The starting design was a 73-residue minibinder with three helices, directed against an SRPBCC family protein.

Target sequence: MKNHDVQSVNIAASPEKVFDYIAKPENLPNWTRAFKKADQKSALLITPEGELQIDLETRVDANSGTIDWYMTMPDGTVGTAFSRVTEDGDGQAIYSFVLMAPPVPLEMVEGALSAQIGQLADELKKLQQILN

Starting design: SNVPDELLTPEEREARMKRLLLFMAVALAFSADPEQILRLFAKAVEKHLPRNREEFLRKARRIAARYKEKLAQ

This is the structural model for those sequences.
């Protein structure tokens, strides 16, 4: 059973520019649909029941080009996503994103993940449009 | 948790209800397909909170309908 999905986009900008933009959590609202606000310690999610405060830890490593997110919900459960900016061989960027299934019972993992894949694809396209 | 719902106190049932609804709201925030999310959580409530199925589904359908209307804008 697959508990993750991997997507990537080519971005017509330097790896440094792409990394710097994504590594700032304050930029998350510009390209993601779910985030209303975000900073180094927290985020405000847009949900159908209103805005939901969560803890947000953004772990970055400029040497490897990685940007990883740890999102703690009010009930203490932790969602994760992992990403990396690499050079494409021509001075531009490849951005890869590992979408993890949310912490749901095992039988729901594939369905929950499937429901998120389309939105991520739209978000990565938006990110590409911003940075190209 | 694996605890069957018939062994829960009323307070524990309410907490499980709130947690399922919270998970659904968060799942909708990250999803392009609210009908798929509703079907998924409808199955989950049958397994995890069958005694409160009707209350859950009433709330869940309202949440999903509100979200679907927002996506159409």
């Amino acid at each position: 059973m697959k508990n993750h999905d991997v997507q990537s986009v080519n971005i017509a900008a330097s790896p440094e520019k792409v990394f710097d933009y994504i590594a700032k959590p304050e930029n998350l609202p510009n390209w993601t649909r779910a985030f209303k606000k975000a900073d180094q310690k927290s985020a405000l999610l847009i949900t159908p029941e209103g805005e939901l405060q969560i803890d947000l830890e953004t772990r970055v490593d400029a040497n490897s080009g990685t940007i990883d997110w740890y999102m703690t919900m009010p009930d203490g459960t932790v969602g994760t996503a992992f990403s990396r900016v690499t050079e494409d061989g021509d001075g531009q960027a490849i951005y890869s994103f590992v979408l993890m299934a949310p912490p749901v019972p095992l039988e729901m993992v594939e369905g929950a993940l499937s429901a998120q894949i389309g939105q991520l694809a739209d978000e990565l396209k938006k990110l590409q449009q911003i940075l190209n | 948790s694996n605890v069957p719902d018939e062994l829960l106190t009323p307070e524990e049932r309410e907490a499980r209800m709130k947690r399922l609804l919270l998970f659904m709201a968060v799942a909708l925030a990250f999803s392009a397909d609210p009908e798929q999310i509703l079907r998924l959580f409808a199955k989950a409530v049958e397994k995890h909170l069958p005694r409160n199925r009707e209350e859950f589904l009433r709330k869940a359908r309202r949440i999903a309908a509100r979200y679907k209307e927002k996506l159409a804008q």

All structures and outcomes here are computed predictions, not laboratory measurements.

The binder's first helix lay across the target's strands and loops, with Arg19 forming a salt bridge to target Asp75 and Phe30 nestled among target Ala34, Phe35, Leu45 and Gln116. In the following loop, binder Ser31 and Ala32 hydrogen-bonded to the backbone of target Ala115. The second helix ran along the target helix from Glu107 to Ala115, while the third rested against target Pro48 and Glu49.

## Variant 1: F30R

The predicted effect of F30R was weaker binding than that of the starting design. Binder Phe30 had occupied a largely nonpolar site, and with arginine there the binder could not be placed reliably. A charged group probably suits those surroundings less well than an aromatic ring. The start remained the working design.

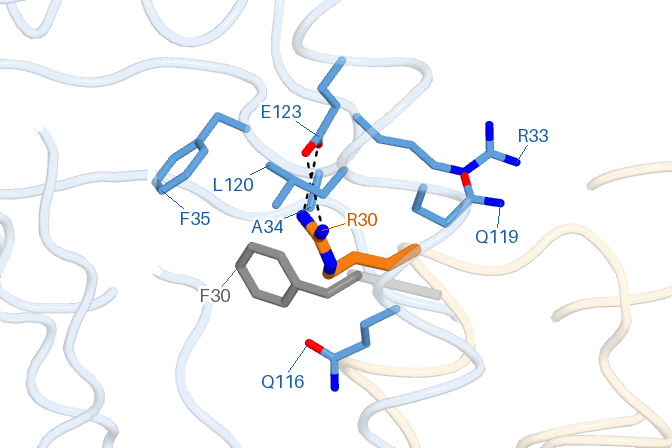
F30R near target Ala34, Phe35 and Gln116, with the old side chain gray, the new one orange and target residues blue. Each close-up shows one of several predicted models, with close polar atoms joined by dashes; the discussion ignores those that don't recur across predictions.

## Variant 2: S31F

S31F was predicted to weaken affinity greatly and was dropped. Binder Ser31 had sat against target Ala115 and hydrogen-bonded to its backbone. No dependable arrangement emerged for the variant, but phenylalanine lacks the hydroxyl and may be too large for such a close approach.

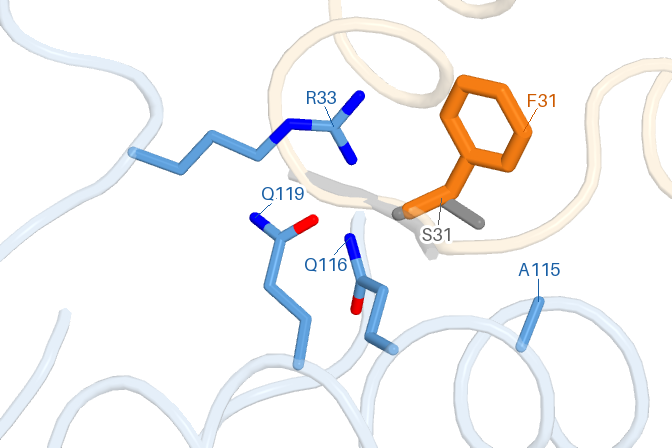
S31F with target Arg33, Ala115, Gln116 and Gln119.

## Variant 3: A32D

With A32D, the binder was expected to bind more strongly. The new loop aspartate kept the backbone hydrogen bond to target Ala115 and added contact with target Gly118. That closer fit may have outweighed repulsion from the nearby target Asp122. A32D entered the working design.

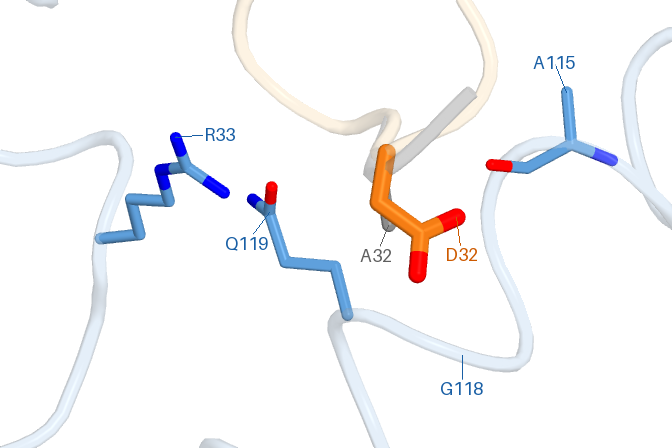
A32D beside target Ala115, Gly118 and Gln119.

## Variant 4: F41W

For F41W, computed binding showed a loss relative to the working design. Phe41, on the binder's second helix, had leaned on target Met108, whereas the variant's placement was uncertain. The larger tryptophan ring may not fit the same space, and phenylalanine stayed.

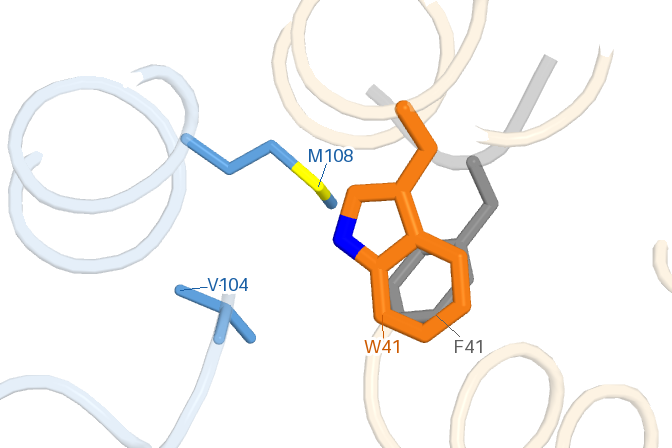
F41W laid onto the earlier design's pose, with target Val104 and Met108.

## Variant 5: L28Y/F30L

Variant L28Y/F30L gave a large predicted loss of affinity and was set aside. Binder Leu28 had touched target Pro48, and Phe30 had filled the site by target Phe35 and Leu45. Added bulk at 28 or the missing ring at 30 could be responsible, but there was no reliable complex to inspect, and neither change was tried alone.

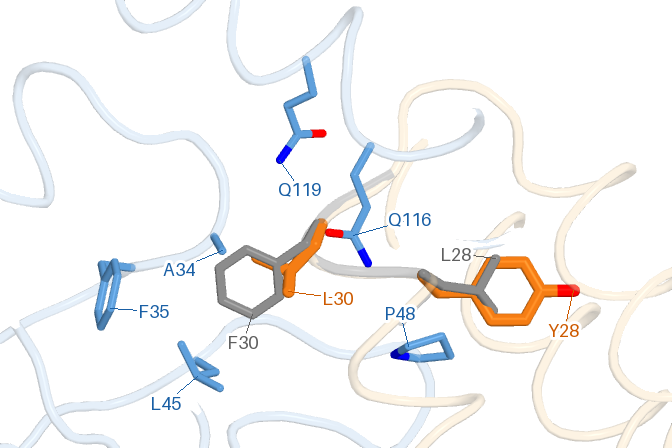
L28Y/F30L with target Phe35, Leu45, Pro48 and Gln116.

## Variant 6: A29R

The predicted effect of A29R was much weaker binding. Binder Ala29 had tucked against target Thr47 while its backbone hydrogen-bonded to target Gln119. Arginine left the binding mode unresolved, plausibly because this spot has room for little beyond a methyl group. Alanine was retained.

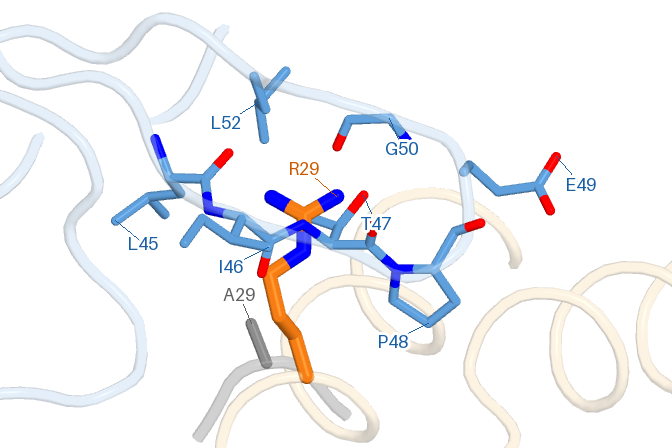
A29R laid onto the earlier design's pose, near target Leu45, Thr47 and Pro48.

## Variant 7: S31N/I63R

S31N/I63R was predicted to weaken affinity sharply and was not kept. The changes replaced the binder serine bonded to target Ala115 and the isoleucine lying against target Pro48 and Glu49, and no trustworthy placement resulted. Together with S31F, this suggests that position 31 resists enlargement, although Arg63 may have contributed.

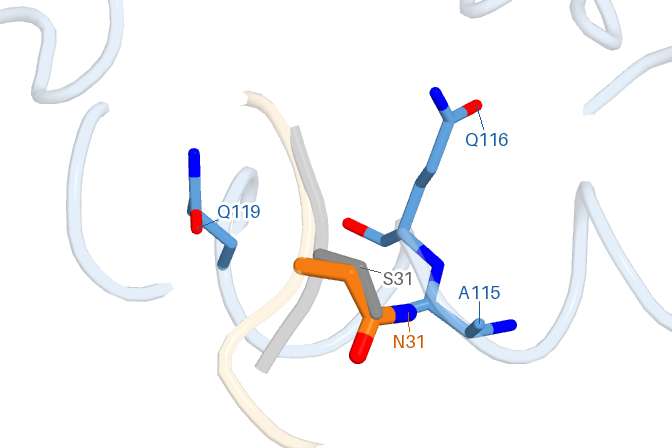
The S31N change with target Ala115, Gln116 and Gln119.

## Variant 8: F30E/Q36S

With F30E/Q36S, the binder was expected to bind less strongly, so both changes were dropped. Binder Gln36 had hydrogen-bonded to target Ser114 and the Gly111 backbone, which serine may be too short to reach. Glutamate would also bring charge into the nonpolar site of binder Phe30. The new contacts were uncertain, and the two effects could not be separated.

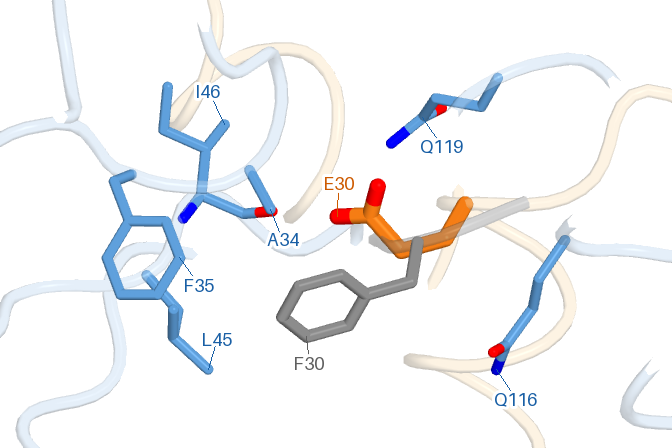
The F30E change laid onto the earlier design's pose, among target Ala34, Phe35, Leu45 and Gln116.

## Variant 9: L40F

For L40F, computed binding fell far below that of the working design. Binder Leu40 had lain against target Gly111 and Ala112, small residues that let helices approach closely. The variant had no well-defined position on the target, perhaps because a rigid ring crowded that junction. Leucine stayed.

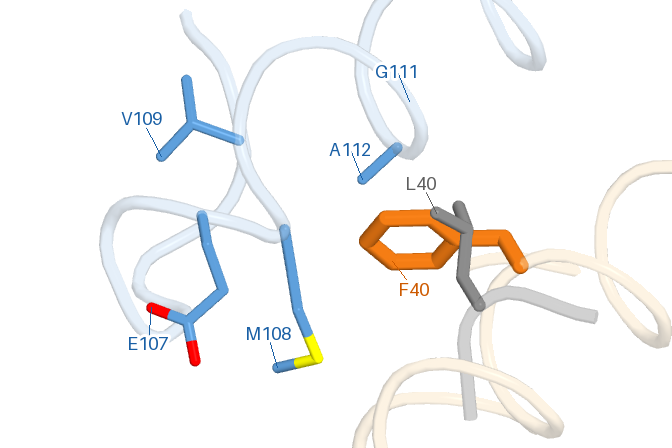
L40F facing target Met108, Gly111 and Ala112.

## Variant 10: Q36H

Variant Q36H gave a predicted loss of affinity. Histidine kept the hydrogen bond to the target Gly111 backbone and the contact with Ala115, but lost the bond to target Ser114. Binder Asp32 also lost touch with target Gly118. The more flexible glutamine seemed better able to reach both hydrogen-bond partners and was retained.

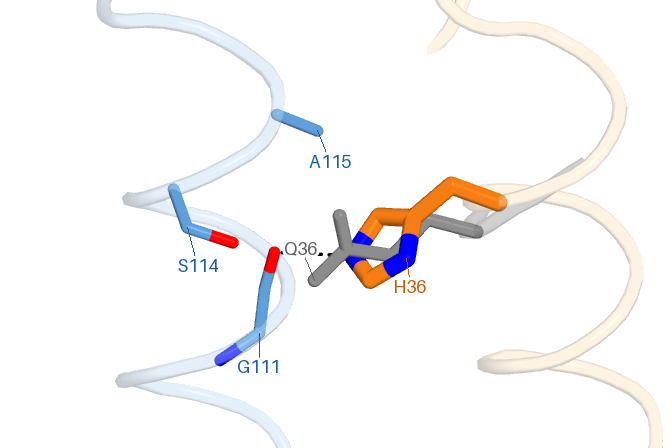
Q36H with target Gly111, Ser114 and Ala115.

## Variant 11: L40A

The expected effect of L40A was neither stronger nor weaker binding. Alanine still met target Gly111 but no longer Ala112, and binder Gln36 lost its hydrogen bond to target Gly111. Considering L40F too, this position appeared to tolerate shrinking much better than added bulk. The working design kept Leu40.

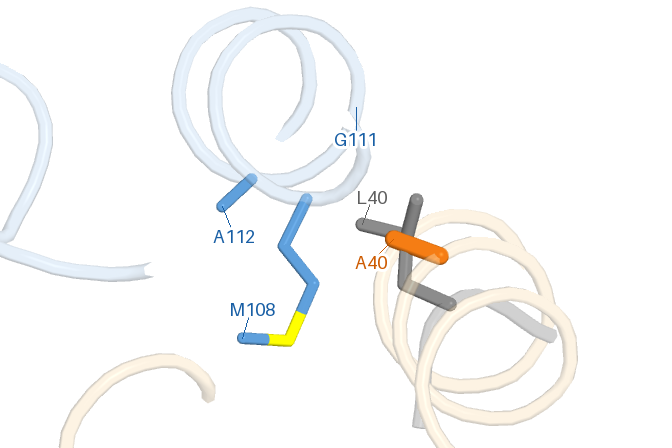
L40A opposite target Met108, Gly111 and Ala112.

## Variant 12: A44Y

A44Y was predicted to improve affinity. Alanine on the binder's second helix had reached only target Met108, whereas tyrosine spread across Pro105, Glu107 and Met108. Elsewhere, binder Asp32 gained a hydrogen bond to the target Gln119 backbone, and binder Lys47 lost its salt bridge to target Glu107. The ring's broader coverage probably helped offset that loss. A44Y joined A32D in the working design.

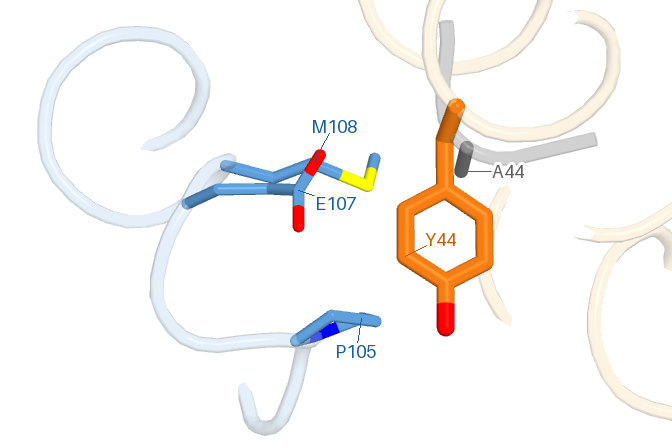
A44Y with target Pro105, Glu107 and Met108.

## Variant 13: A29E

With A29E, the binder was expected to bind far less strongly. Glutamate replaced the alanine next to target Thr47, and the complex could no longer be modelled with confidence. Since long side chains of either charge fared badly, crowding or burial of charge seemed a likelier cause than its sign. Binder Ala29 stayed.

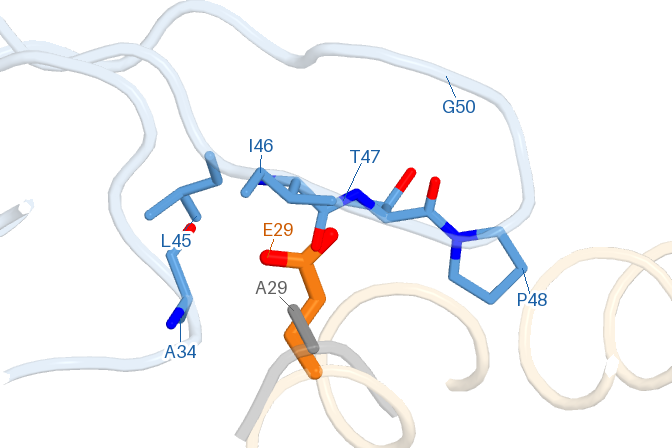
A29E laid onto the earlier design's pose, near target Ala34, Leu45 and Thr47.

## Variant 14: L28W

For L28W, modelled binding showed a loss against the working design, which kept leucine. Tryptophan still touched target Pro48, but binder Asp33 lost contact with target Ala115, and binder Arg66 lost its salt bridge to target Glu49. The bulky ring may have shifted the binder without finding new partners.

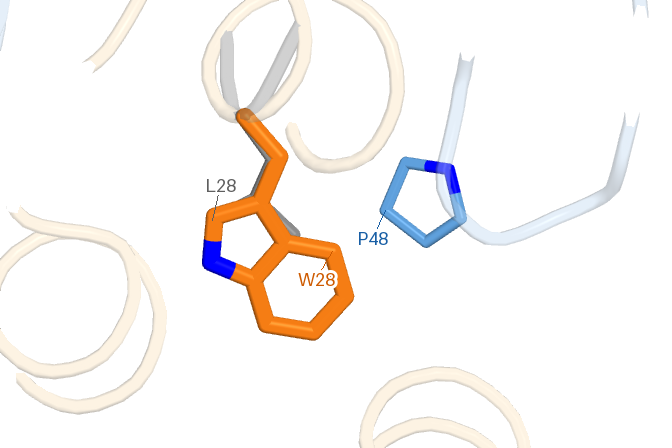
L28W beside target Pro48.

## Variant 15: Y67Q

Variant Y67Q gave a large predicted gain in affinity and was carried forward. On the third helix, both tyrosine and glutamine contacted target Pro48. Binder Phe23, Ala25 and Arg66 gained contacts with target Asp75, Glu49 and Pro48, respectively, while binder Leu22 lost its contact with Asp75. A slimmer side chain may have let the binder settle differently, though the local contacts do not explain so large a gain.

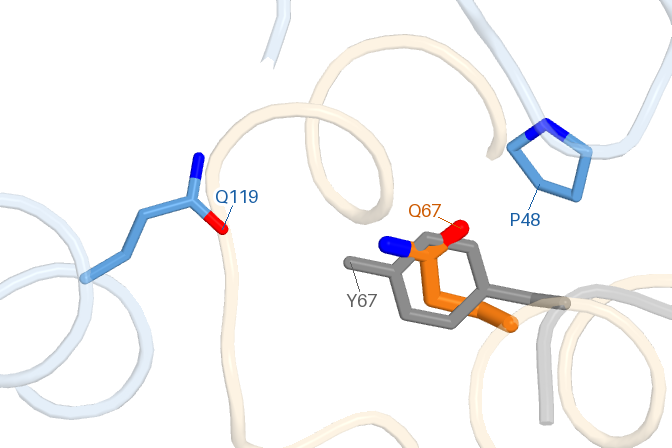
Y67Q with target Pro48 and Gln119.

## Variant 16: I63M/K70I

The predicted effect of I63M/K70I was stronger binding. Binder Met63 kept the contacts with target Pro48 and Glu49, and Ile70 rested on target Ile46, which lysine had only grazed. The binder's Ala27 backbone gained a hydrogen bond to target Gln116, and its Phe41 reached target Val104. Binder Leu22 replaced Phe23 against target Asp75, while Ser31 eased away from target Ala115.

Hydrophobic pairing of the two isoleucines is a plausible contributor, but neither change was isolated. Both entered the working design.

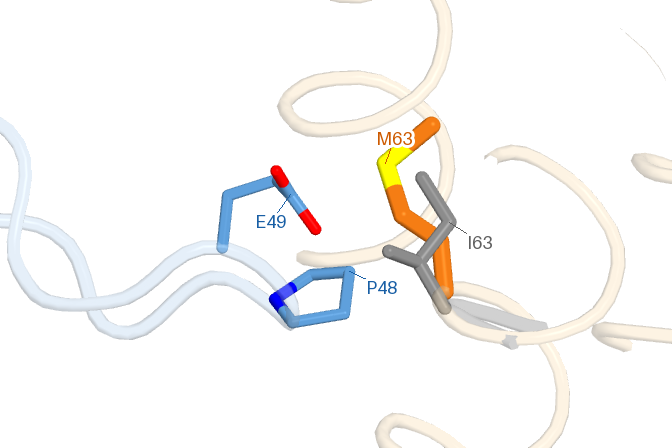
The I63M change beside target Pro48 and Glu49.

## Variant 17: I37V

I37V was predicted to leave affinity about as it was. Binder Ile37 had covered target Ala112 and Ala115, while the shorter valine only brushed Ala115. Binder Ser31 regained close contact with that residue, possibly compensating. The change was not adopted.

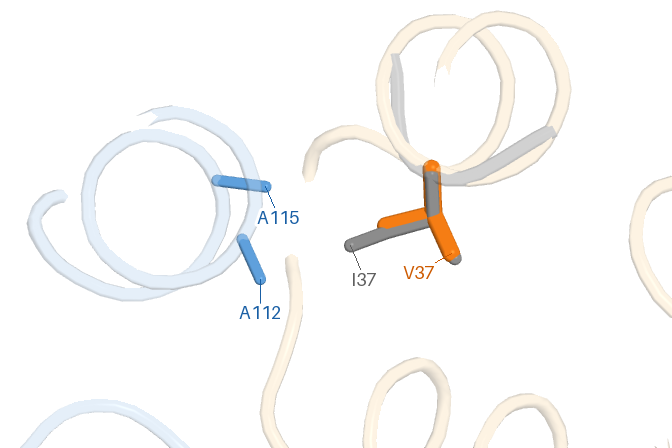
I37V with target Ala112 and Ala115.

## The final design and what the target favors

The best design overall carried A32D/A44Y/I63M/Y67Q/K70I. Its predicted binding was far better than that of the start, with a confidently modelled interface.

Final design: SNVPDELLTPEEREARMKRLLLFMAVALAFSDDPEQILRLFAKYVEKHLPRNREEFLRKARRMAARQKEILAQ

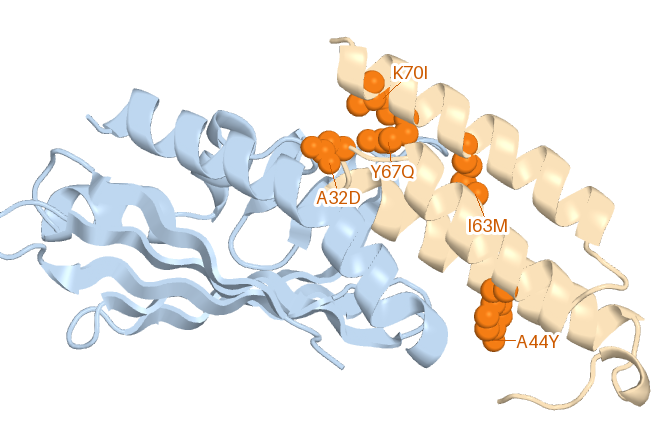
The whole final complex, with the target pale blue, the binder pale orange and side chains that differ from the start as orange spheres.

At the center of the interface, the predictions favor an aromatic Phe30 in the site by target Phe35 and Leu45, flanked by a small Ala29 and a small, hydrogen-bonding Ser31. Aspartate at binder position 32 extends the loop's contact along the target helix.

On the binder's second helix, they favor glutamine over histidine at 36, phenylalanine over tryptophan at 41, and a broad tyrosine at 44 to cover target Pro105, Glu107 and Met108. Positions 37 and 40 accept smaller aliphatic side chains. On the third helix, they favor glutamine over tyrosine at 67, along with Met63 and Ile70 as a pair facing target Ile46, Pro48 and Glu49.

The predictions argue against long charged residues at binder position 29, replacing the ring at 30 with a charge, and bulky rings at 28, 31 or 40. Added size appears useful where it reaches new target surface, and costly where the two proteins already sit close.